# Mutating a minibinder against an Actinomycetes N-acetyltransferase

The target was UDP-4-amino-4,6-dideoxy-N-acetyl-beta-L-altrosamine N-acetyltransferase from Actinomycetes.

Target sequence: MLRPAREADKEVVRLWRNHPQVRAVSLTRDEITPQMHDAWWDAVQSDDTRQVLIYVRHGVRSGVVNFFDIDHKRRSAMWGYYLDNEGLELRGETLPAWIEIQRQAVKYADAELALDTLSGEVLDQNAAVRRMNRRNGFEEIDTQEREIDGTTVIVHTIRRTHPSATRQS

Starting minibinder sequence: DEEEREDVEDMAILFLEKNGFYEAFSSLSDEKKREVYRFFYSLFDELGSLDKLDRFLSQFLDRFFSYFFSL

In silico complex, binder last:
């Protein structure tokens, strides 16, 4: 399930984001310092274009879903997510959690945020995520090269249009 | 059902990526790829959940890759 992040979640959000496996697939690979995180956390609290949610699996905090660039007039947003890789590995739940968090984030965007479009970015190398994106109704609408920490990577822009929005538009 | 089949396939691809064998899998014929998926389906049917499947696969890593990829 997804719930709003609370003050008690602040530090675990930073620690999970700094996991090497999360950093390796992120567009920003730098380590997040406590100072950087404090500034970001405070900014999110007063910004209605951003939401931070905690993914809870079997009663245990297990990941983060971020929505950003929320445009309430256009009913659109960007999204991203990451897992508590270490905790999920210890419980033997990493792979099922990866499938569930994406599905729940899409359902949240549709039902709770009432979005017509949800957009994001995915590295070309993330084959399983790209496969799951397609199964959850995302299309890869653009492809570009980017430099991340001096490495050239291929990034796909993805977009999902809510089925009701497609029929109404 | 069809959603469960898709979940099992997604889990198969995640497992292959995590363990560095997605490129080898991608090079397989369509028949061989279906054989890999059938192996995952059979395990899922026997184990009854994706959680149990994940835990089981972690213990069978070397045997799985030797069987399907001649490693």
């Amino acid at each position: 399930m997804l719930r709003p992040a609370r003050e008690a979640d602040k530090e675990v959000v930073r620690l999970w984001r700094n996991h090497p496996q999360v950093r390796a697939v992120s567009l920003t690979r730098d380590e997040i310092t406590p100072q950087m995180h404090d500034a970001w956390w405070d900014a999110v609290q007063s910004d209605d274009t951003r939401q931070v949610l905690i993914y809870v699996r079997h009663g245990v905090r297990s990941g983060v879903v971020n929505f950003f660039d929320i445009d309430h007039k256009r009913r659109s947003a960007m999204w991203g997510y990451y897992l508590d890789n270490e905790g999920l590995e210890l419980r033997g739940e990493t792979l099922p959690a990866w499938i569930e968090i994406q599905r729940q984030a899409v359902k949240y965007a549709d039902a709770e945020l009432a979005l017509d479009t949800l957009s994001g970015e995915v590295l070309d190398q993330n084959a399983a995520v790209r496969r799951m994106n397609r199964r959850n109704g995302f299309e890869e609408i653009d492809t570009q090269e980017r430099e991340i920490d001096g490495t050239t990577v291929i990034v796909h822009t993805i977009r999902r249009t809510h089925p009701s929005a497609t029929r109404q538009s | 059902d069809e959603e469960e089949r898709e979940d099992v396939e997604d889990m198969a691809i995640l497992f292959l990526e995590k363990n560095g064998f997605y490129e080898a899998f991608s090079s397989l014929s369509d028949e061989k790829k279906r054989e890999v998926y059938r192996f995952f389906y059979s395990l899922f049917d026997e184990l009854g959940s994706l959680d149990k499947l994940d835990r089981f696969l972690s213990q069978f890593l070397d045997r799985f890759f030797s069987y399907f990829f001649s490693l």

All structures and outcomes here were computed by a structure prediction model, not measured, and real binding may differ.

## Design 1: E9Q, L14G, F15L and E17R

Four mutations changed the binder's first helix. Glu9 had formed a salt bridge with the target's Arg131, and Leu14 had nestled among its Trp98, Ile99, Ala128 and Met132. Phe15 had touched target Leu95, while Glu17 had hydrogen-bonded to the backbone of target Ala127 and Ala128.

This design was expected to be a far weaker binder than the starting sequence, which remained the reference. It could not be placed reliably on the target. Stripping away the leucine side chain plausibly left a hydrophobic gap, though any of the four could have contributed.

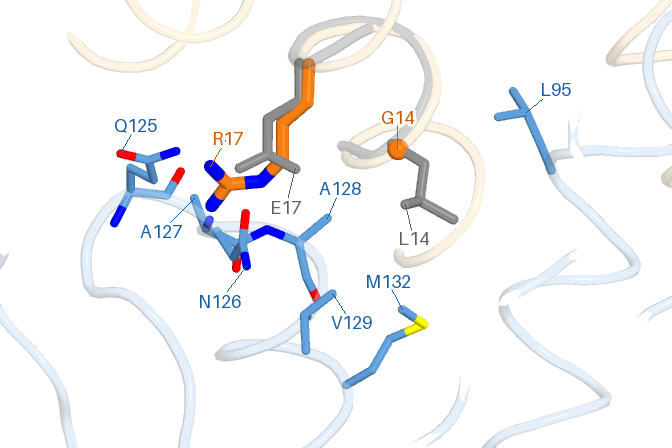
L14G and E17R overlaid on the earlier pose near target Leu95, Ala127, Ala128 and Met132, with old side chains gray, new ones orange and target residues blue. Here and below, any dashes link polar atoms that lie close in one sampled model; the discussion ignores those that don't recur across predictions.

## Design 2: I13V

The binder's Ile13, which rested against target Ala128 and Arg131, was shortened to valine. Predicted binding was essentially unchanged, and the reference stayed. Valine reached the same residues, suggesting that isoleucine's extra carbon added little.

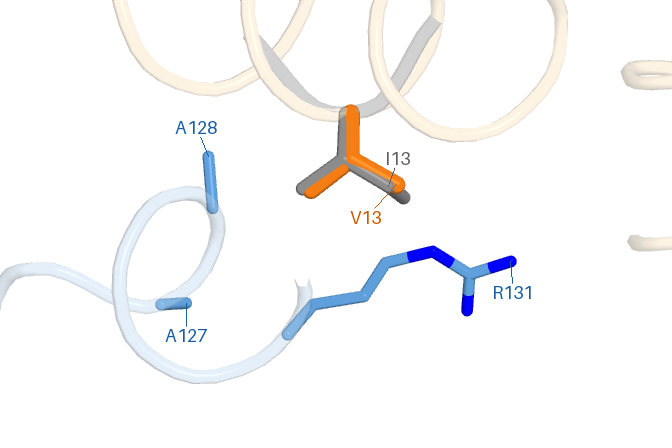
I13V beside target Ala127, Ala128 and Arg131.

## Design 3: D54N

In the binder's fourth helix, Asp54 became asparagine. The aspartate had hydrogen-bonded to the backbone of target Thr94 and Leu95 and leaned on Leu95 and Pro96.

The result was expected to be a stronger binder and became the reference. Asn54 kept the Pro96 contact and bonded to the backbone of target Gly92 instead. An amide can donate a hydrogen bond to a backbone carbonyl, which a charged carboxylate cannot, and that may have suited this site. Contacts along the binder's first helix also shifted, with Glu6 trading target Arg135 for Arg103.

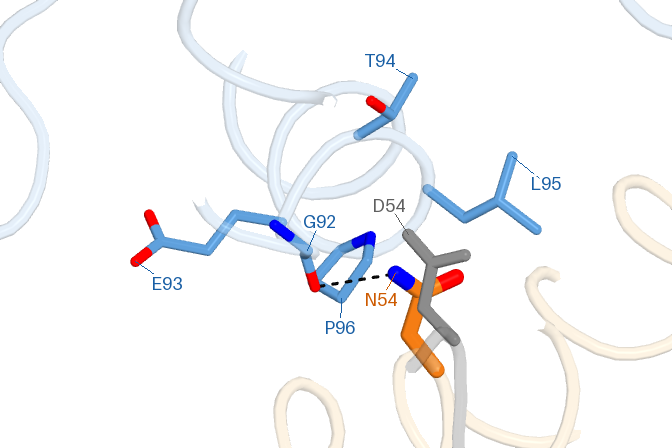
D54N beside the target stretch from Gly92 to Pro96.

## Design 4: E9D, M11I, L14I and K18F

In the new reference, binder Glu9 and Lys18 formed salt bridges with target Arg135 and Glu89, respectively. Binder Met11 touched target Ile99, and Leu14 occupied the hydrophobic patch of Leu95, Trp98, Ile99, Ala128 and Met132.

Replacing all four gave what was expected to be a much weaker binder, with no dependable binding pose. Isoleucine branches close to the backbone and may have fitted the patch poorly, but its effects could not be separated from the changes to the charged residues.

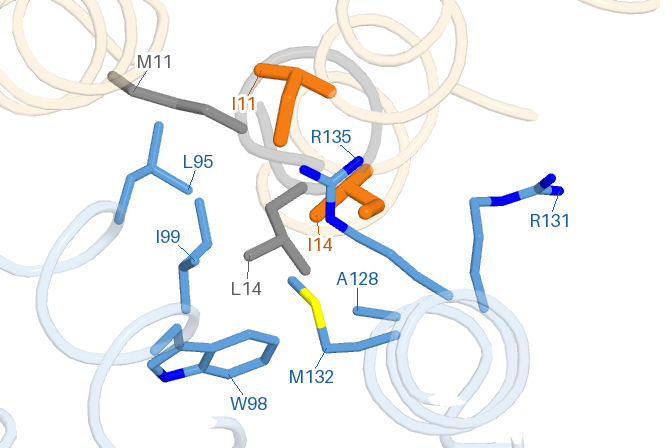
L14I and M11I near target Leu95, Trp98, Ile99 and Met132.

## Design 5: I13Q

Glutamine replaced binder Ile13, which now lay against target Arg131 and Arg135. The design was expected to bind about as well as the reference and was not kept. Gln13 only grazed the arginines, while binder Glu17 gained a hydrogen bond to the backbone of target Ala128. Close hydrophobic contact at position 13 appeared dispensable.

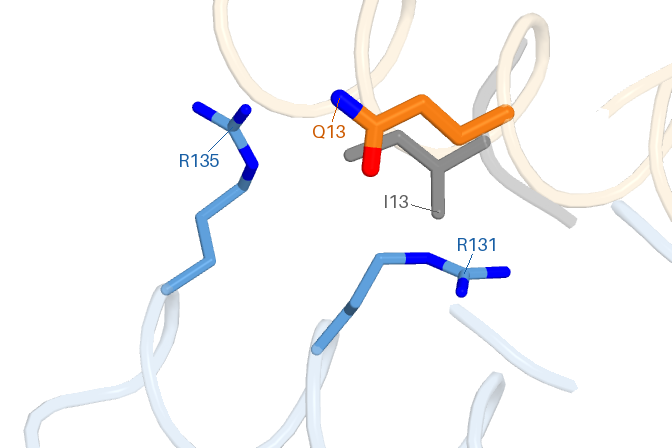
I13Q next to target Arg131 and Arg135.

## Design 6: E6Y and L14Y

Tyrosines replaced binder Glu6, a salt-bridge partner of target Arg103, and binder Leu14, in the hydrophobic patch. A far weaker binder was predicted, and its position on the target was uncertain. A bulky ring with a polar hydroxyl may have been hard to accommodate where leucine sat, although neither tyrosine was tested alone.

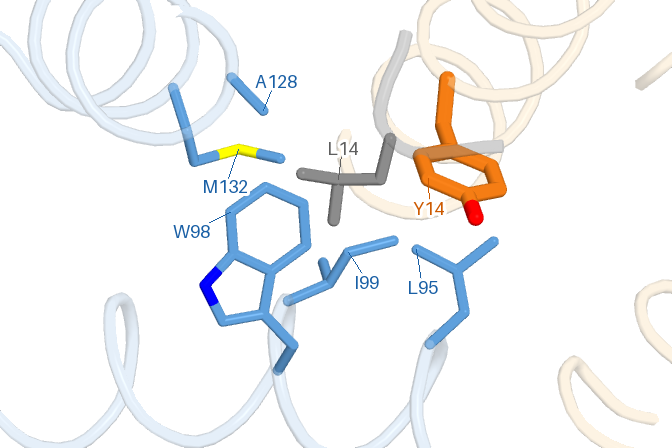
L14Y among target Leu95, Trp98, Ile99, Ala128 and Met132.

## Design 7: E6F

Binder Glu6, still paired with target Arg103, was next changed to phenylalanine. Expected binding stayed about level, leaving the reference in place.

The backbone of Phe6 hydrogen-bonded to target Arg135, while binder Glu3 and Asp10 lost salt bridges to target Lys107 and Arg103, respectively. Position 6 apparently tolerated an aromatic ring, making L14Y the likelier problem in the previous design.

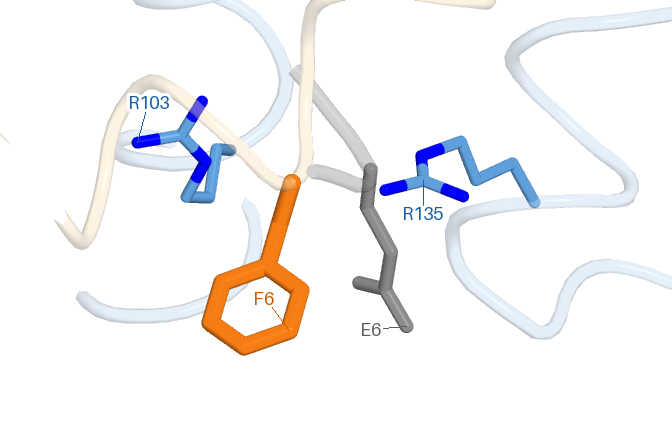
E6F with target Arg103 and Arg135.

## Design 8: Y22E, D51L, N54V and R55Y

Tyr22, in the binder's second helix, had touched target Arg131. In its fourth helix, Asp51 had formed a salt bridge with target Arg57 and a hydrogen bond with His58. Binder Asn54 and Arg55 had bonded to the target backbone at Gly92 and Arg91, respectively, with Arg55 also pairing with target Glu93.

Together, the mutations were expected to make a much weaker binder. No convincing complex emerged. Leucine and valine side chains cannot form hydrogen bonds, so dismantling this polar network was a likely cause, though no single mutation could be blamed.

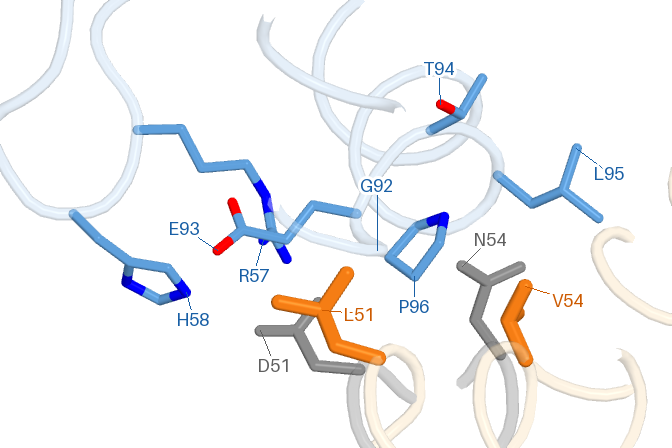
D51L and N54V overlaid on the earlier pose near target Arg57, His58, Gly92 and Glu93.

## Design 9: L14F

Phenylalanine alone replaced binder Leu14 amid target Leu95, Trp98, Ile99, Ala128 and Met132. This design was expected to be a weaker binder than the reference, and its placement was unreliable. Since both side chains are hydrophobic, the patch probably selected for shape too, favoring leucine over a larger, flat ring.

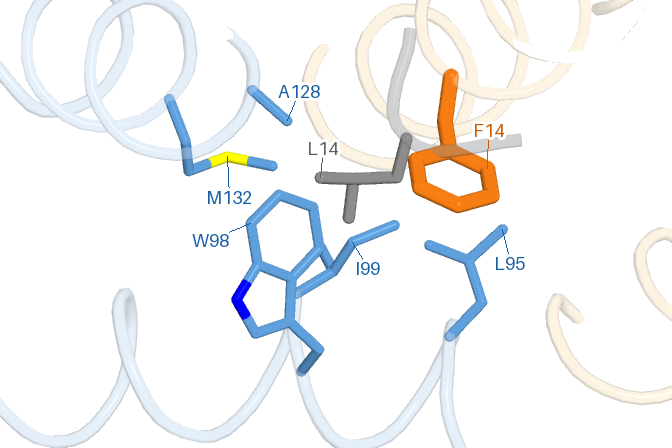
L14F among target Leu95, Trp98, Ile99, Ala128 and Met132.

## Design 10: E17K

This mutation reversed the charge of binder Glu17, which touched target Ala128. The prediction was for a far weaker binder, without a settled pose. Ala128 lay near the start of a target helix, where exposed backbone NH groups favor hydrogen-bond acceptors. Lysine offers no acceptor, and its positive charge may also have been unwelcome near target Arg131.

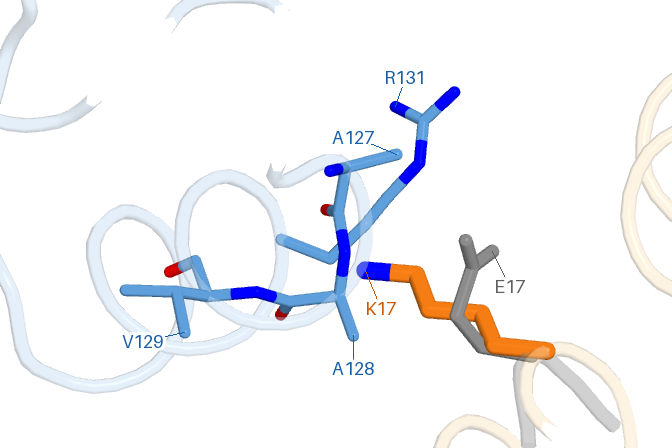
E17K overlaid on the earlier pose beside target Ala127, Ala128 and Arg131.

## Design 11: I13R

Arginine took the place of binder Ile13, next to target Arg131 and Arg135. Expected binding weakened sharply, and the model found no trustworthy arrangement for the pair. Valine and glutamine had both been tolerated here, so the likely trouble was a long, positive side chain crowding others of the same charge.

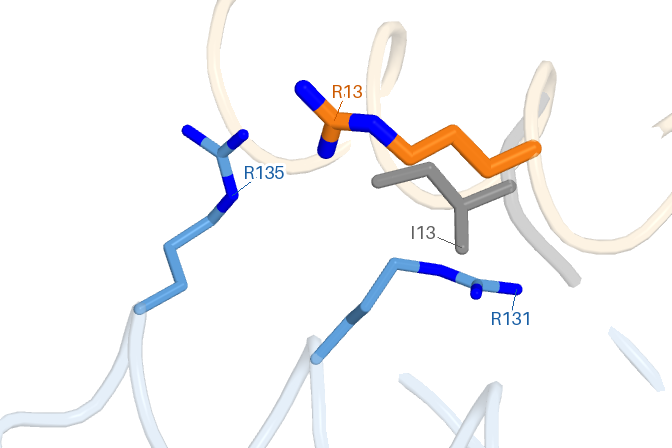
I13R next to target Arg131 and Arg135.

## Design 12: E17Q

Binder Glu17, in contact with target Ala128, was exchanged for its neutral counterpart, glutamine. Expected to be a stronger binder, this design became the reference, carrying D54N with it.

Gln17 hydrogen-bonded to target Asn126 and to the backbone of Ala127 and Ala128. Unlike lysine, its amide can both accept and donate hydrogen bonds, which probably suited the start of this helix. Binder Glu6 and Glu9 also regained their original salt bridges with target Arg135 and Arg131, respectively.

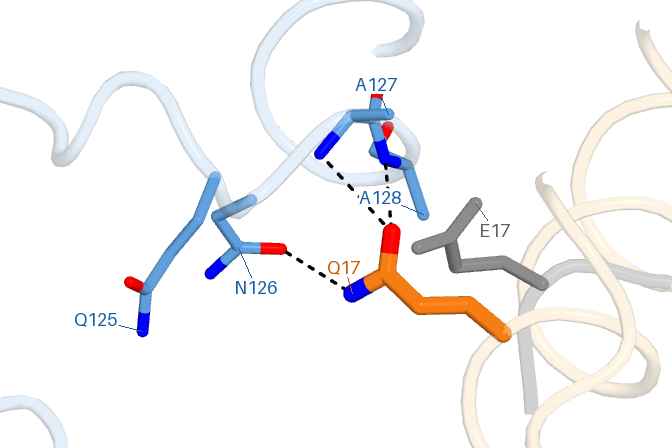
E17Q beside target Asn126, Ala127 and Ala128.

## Design 13: I13V and K18E

Valine again replaced binder Ile13, which touched target Ala128 and Arg131. Alongside it, binder Lys18, the salt-bridge partner of target Glu89, became glutamate.

The pair was expected to yield a stronger binder, and both mutations entered the reference. Val13 kept the same neighbors, while Glu18 gave up the salt bridge and settled against target Trp98. Valine's earlier neutral result pointed toward K18E, but that test had used a different background. The contacts did not clearly explain the gain.

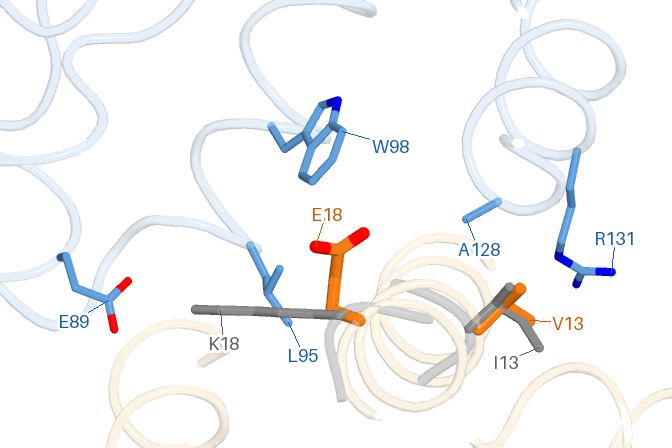
I13V and K18E with target Glu89, Trp98, Ala128 and Arg131.

## Design 14: F21K, L50K, L57V and S66K

Of these four binder residues, only Leu50 had a steady target contact, with Pro96. Phe21, Leu57 and Ser66 sat in the second, fourth and fifth helices.

A stronger binder was predicted, and all four mutations were carried forward. Lys50 still touched Pro96, despite bringing its positive charge near target Arg103. Binder Asn54 gained a hydrogen bond to the backbone of target Leu95, while binder Leu14 lost contact with that residue. A small adjustment in how the helices sat may have helped, but the responsible mutation remained unknown.

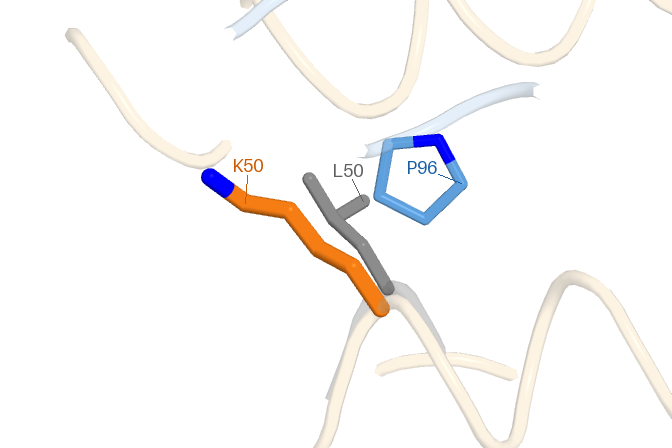
L50K beside target Pro96.

## Design 15: N19H

Histidine replaced Asn19, a residue in the binder's first helix with no lasting target contact. The design was expected to be neither a stronger nor a weaker binder, and the reference held. His19 did not engage the target either, which probably explained the indifference.

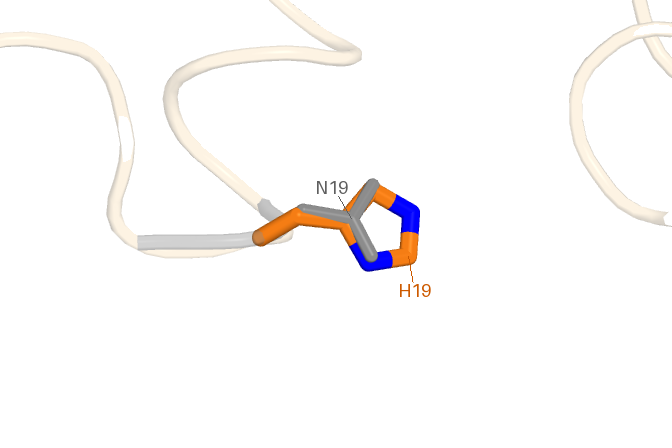
N19H, with no target residue near enough to be drawn.

## Design 16: D10N and K50E

Binder Asp10 had formed salt bridges with target Arg131 and Arg135 while touching Ile99 and Met132. It became asparagine, and binder Lys50, beside target Pro96 and Arg103, became glutamate.

This combination was expected to be a far weaker binder and could not be docked with any certainty. Neutralizing an aspartate held by arginines seemed the likelier cause, although K50E was not ruled out.

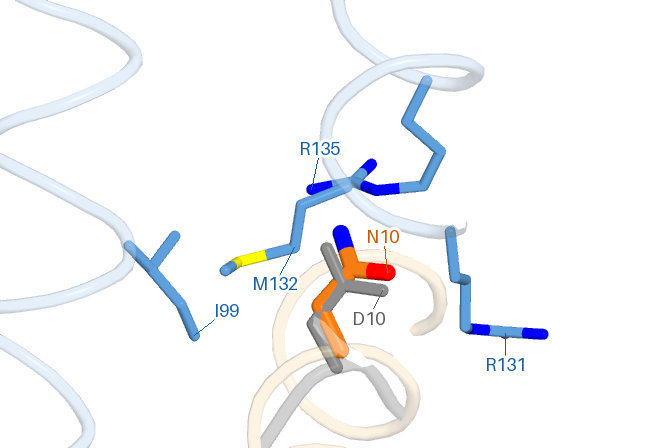
D10N overlaid on the earlier pose near target Ile99, Arg131, Met132 and Arg135.

## Design 17: D7Y

Tyrosine replaced binder Asp7, which had formed salt bridges with target Arg103 and Arg135. The expected result was a much weaker binder, with no well-defined pose. Losing the negative charge, forcing a large ring between the arginines, or both could have accounted for it.

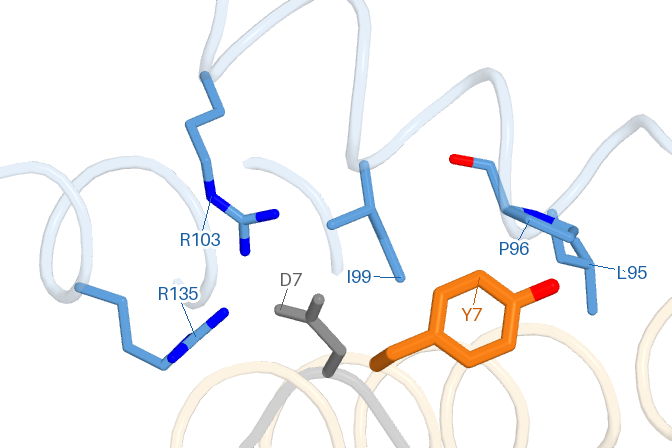
D7Y overlaid on the earlier pose near target Ile99, Arg103 and Arg135.

## The final design

Design 14 was the best overall and was expected to be a far stronger binder than the starting sequence. It carried I13V, E17Q, K18E, F21K, L50K, D54N, L57V and S66K.

Final sequence: DEEEREDVEDMAVLFLQENGKYEAFSSLSDEKKREVYRFFYSLFDELGSKDKLNRFVSQFLDRFFKYFFSL

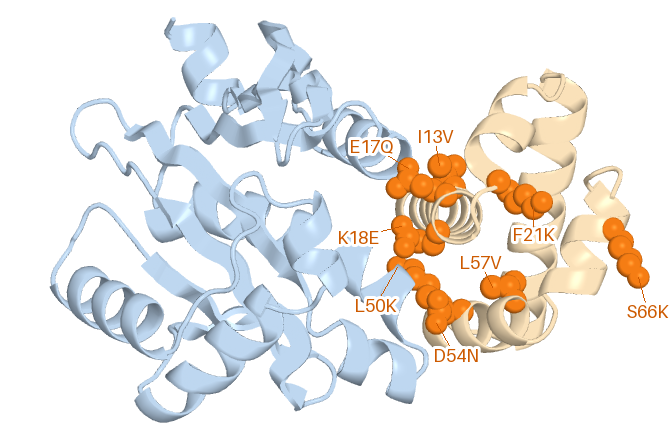
The final complex, with the target pale blue, the binder pale orange and side chains that differ from the start as orange spheres.

## What this target wanted from a binder

The predictions favored a hydrophobic center flanked by polar contacts. Binder Met11, Leu14 and Phe15 covered the target patch around Leu95, Trp98, Ile99 and Met132. Leucine appeared best at position 14: phenylalanine weakened predicted binding, and glycine, isoleucine and tyrosine each appeared in combinations that fared much worse.

Beside that patch, target Arg103, Arg131 and Arg135 favored acidic partners, notably binder Asp7 and probably Asp10. Glu6 was more replaceable. Binder position 13 accepted isoleucine, valine or glutamine.

Where the binder met exposed target backbone, the predictions preferred neutral amides to acids, as with Gln17 and Asn54. Binder Asp51 and Arg55 completed the fourth helix's polar network and seemed worth preserving, though they were only changed as part of a group.

The predictions argued against positive charges at binder positions 13 and 17, tyrosine at 7, aromatic rings at 14, and wholesale replacement of the fourth helix's polar contacts.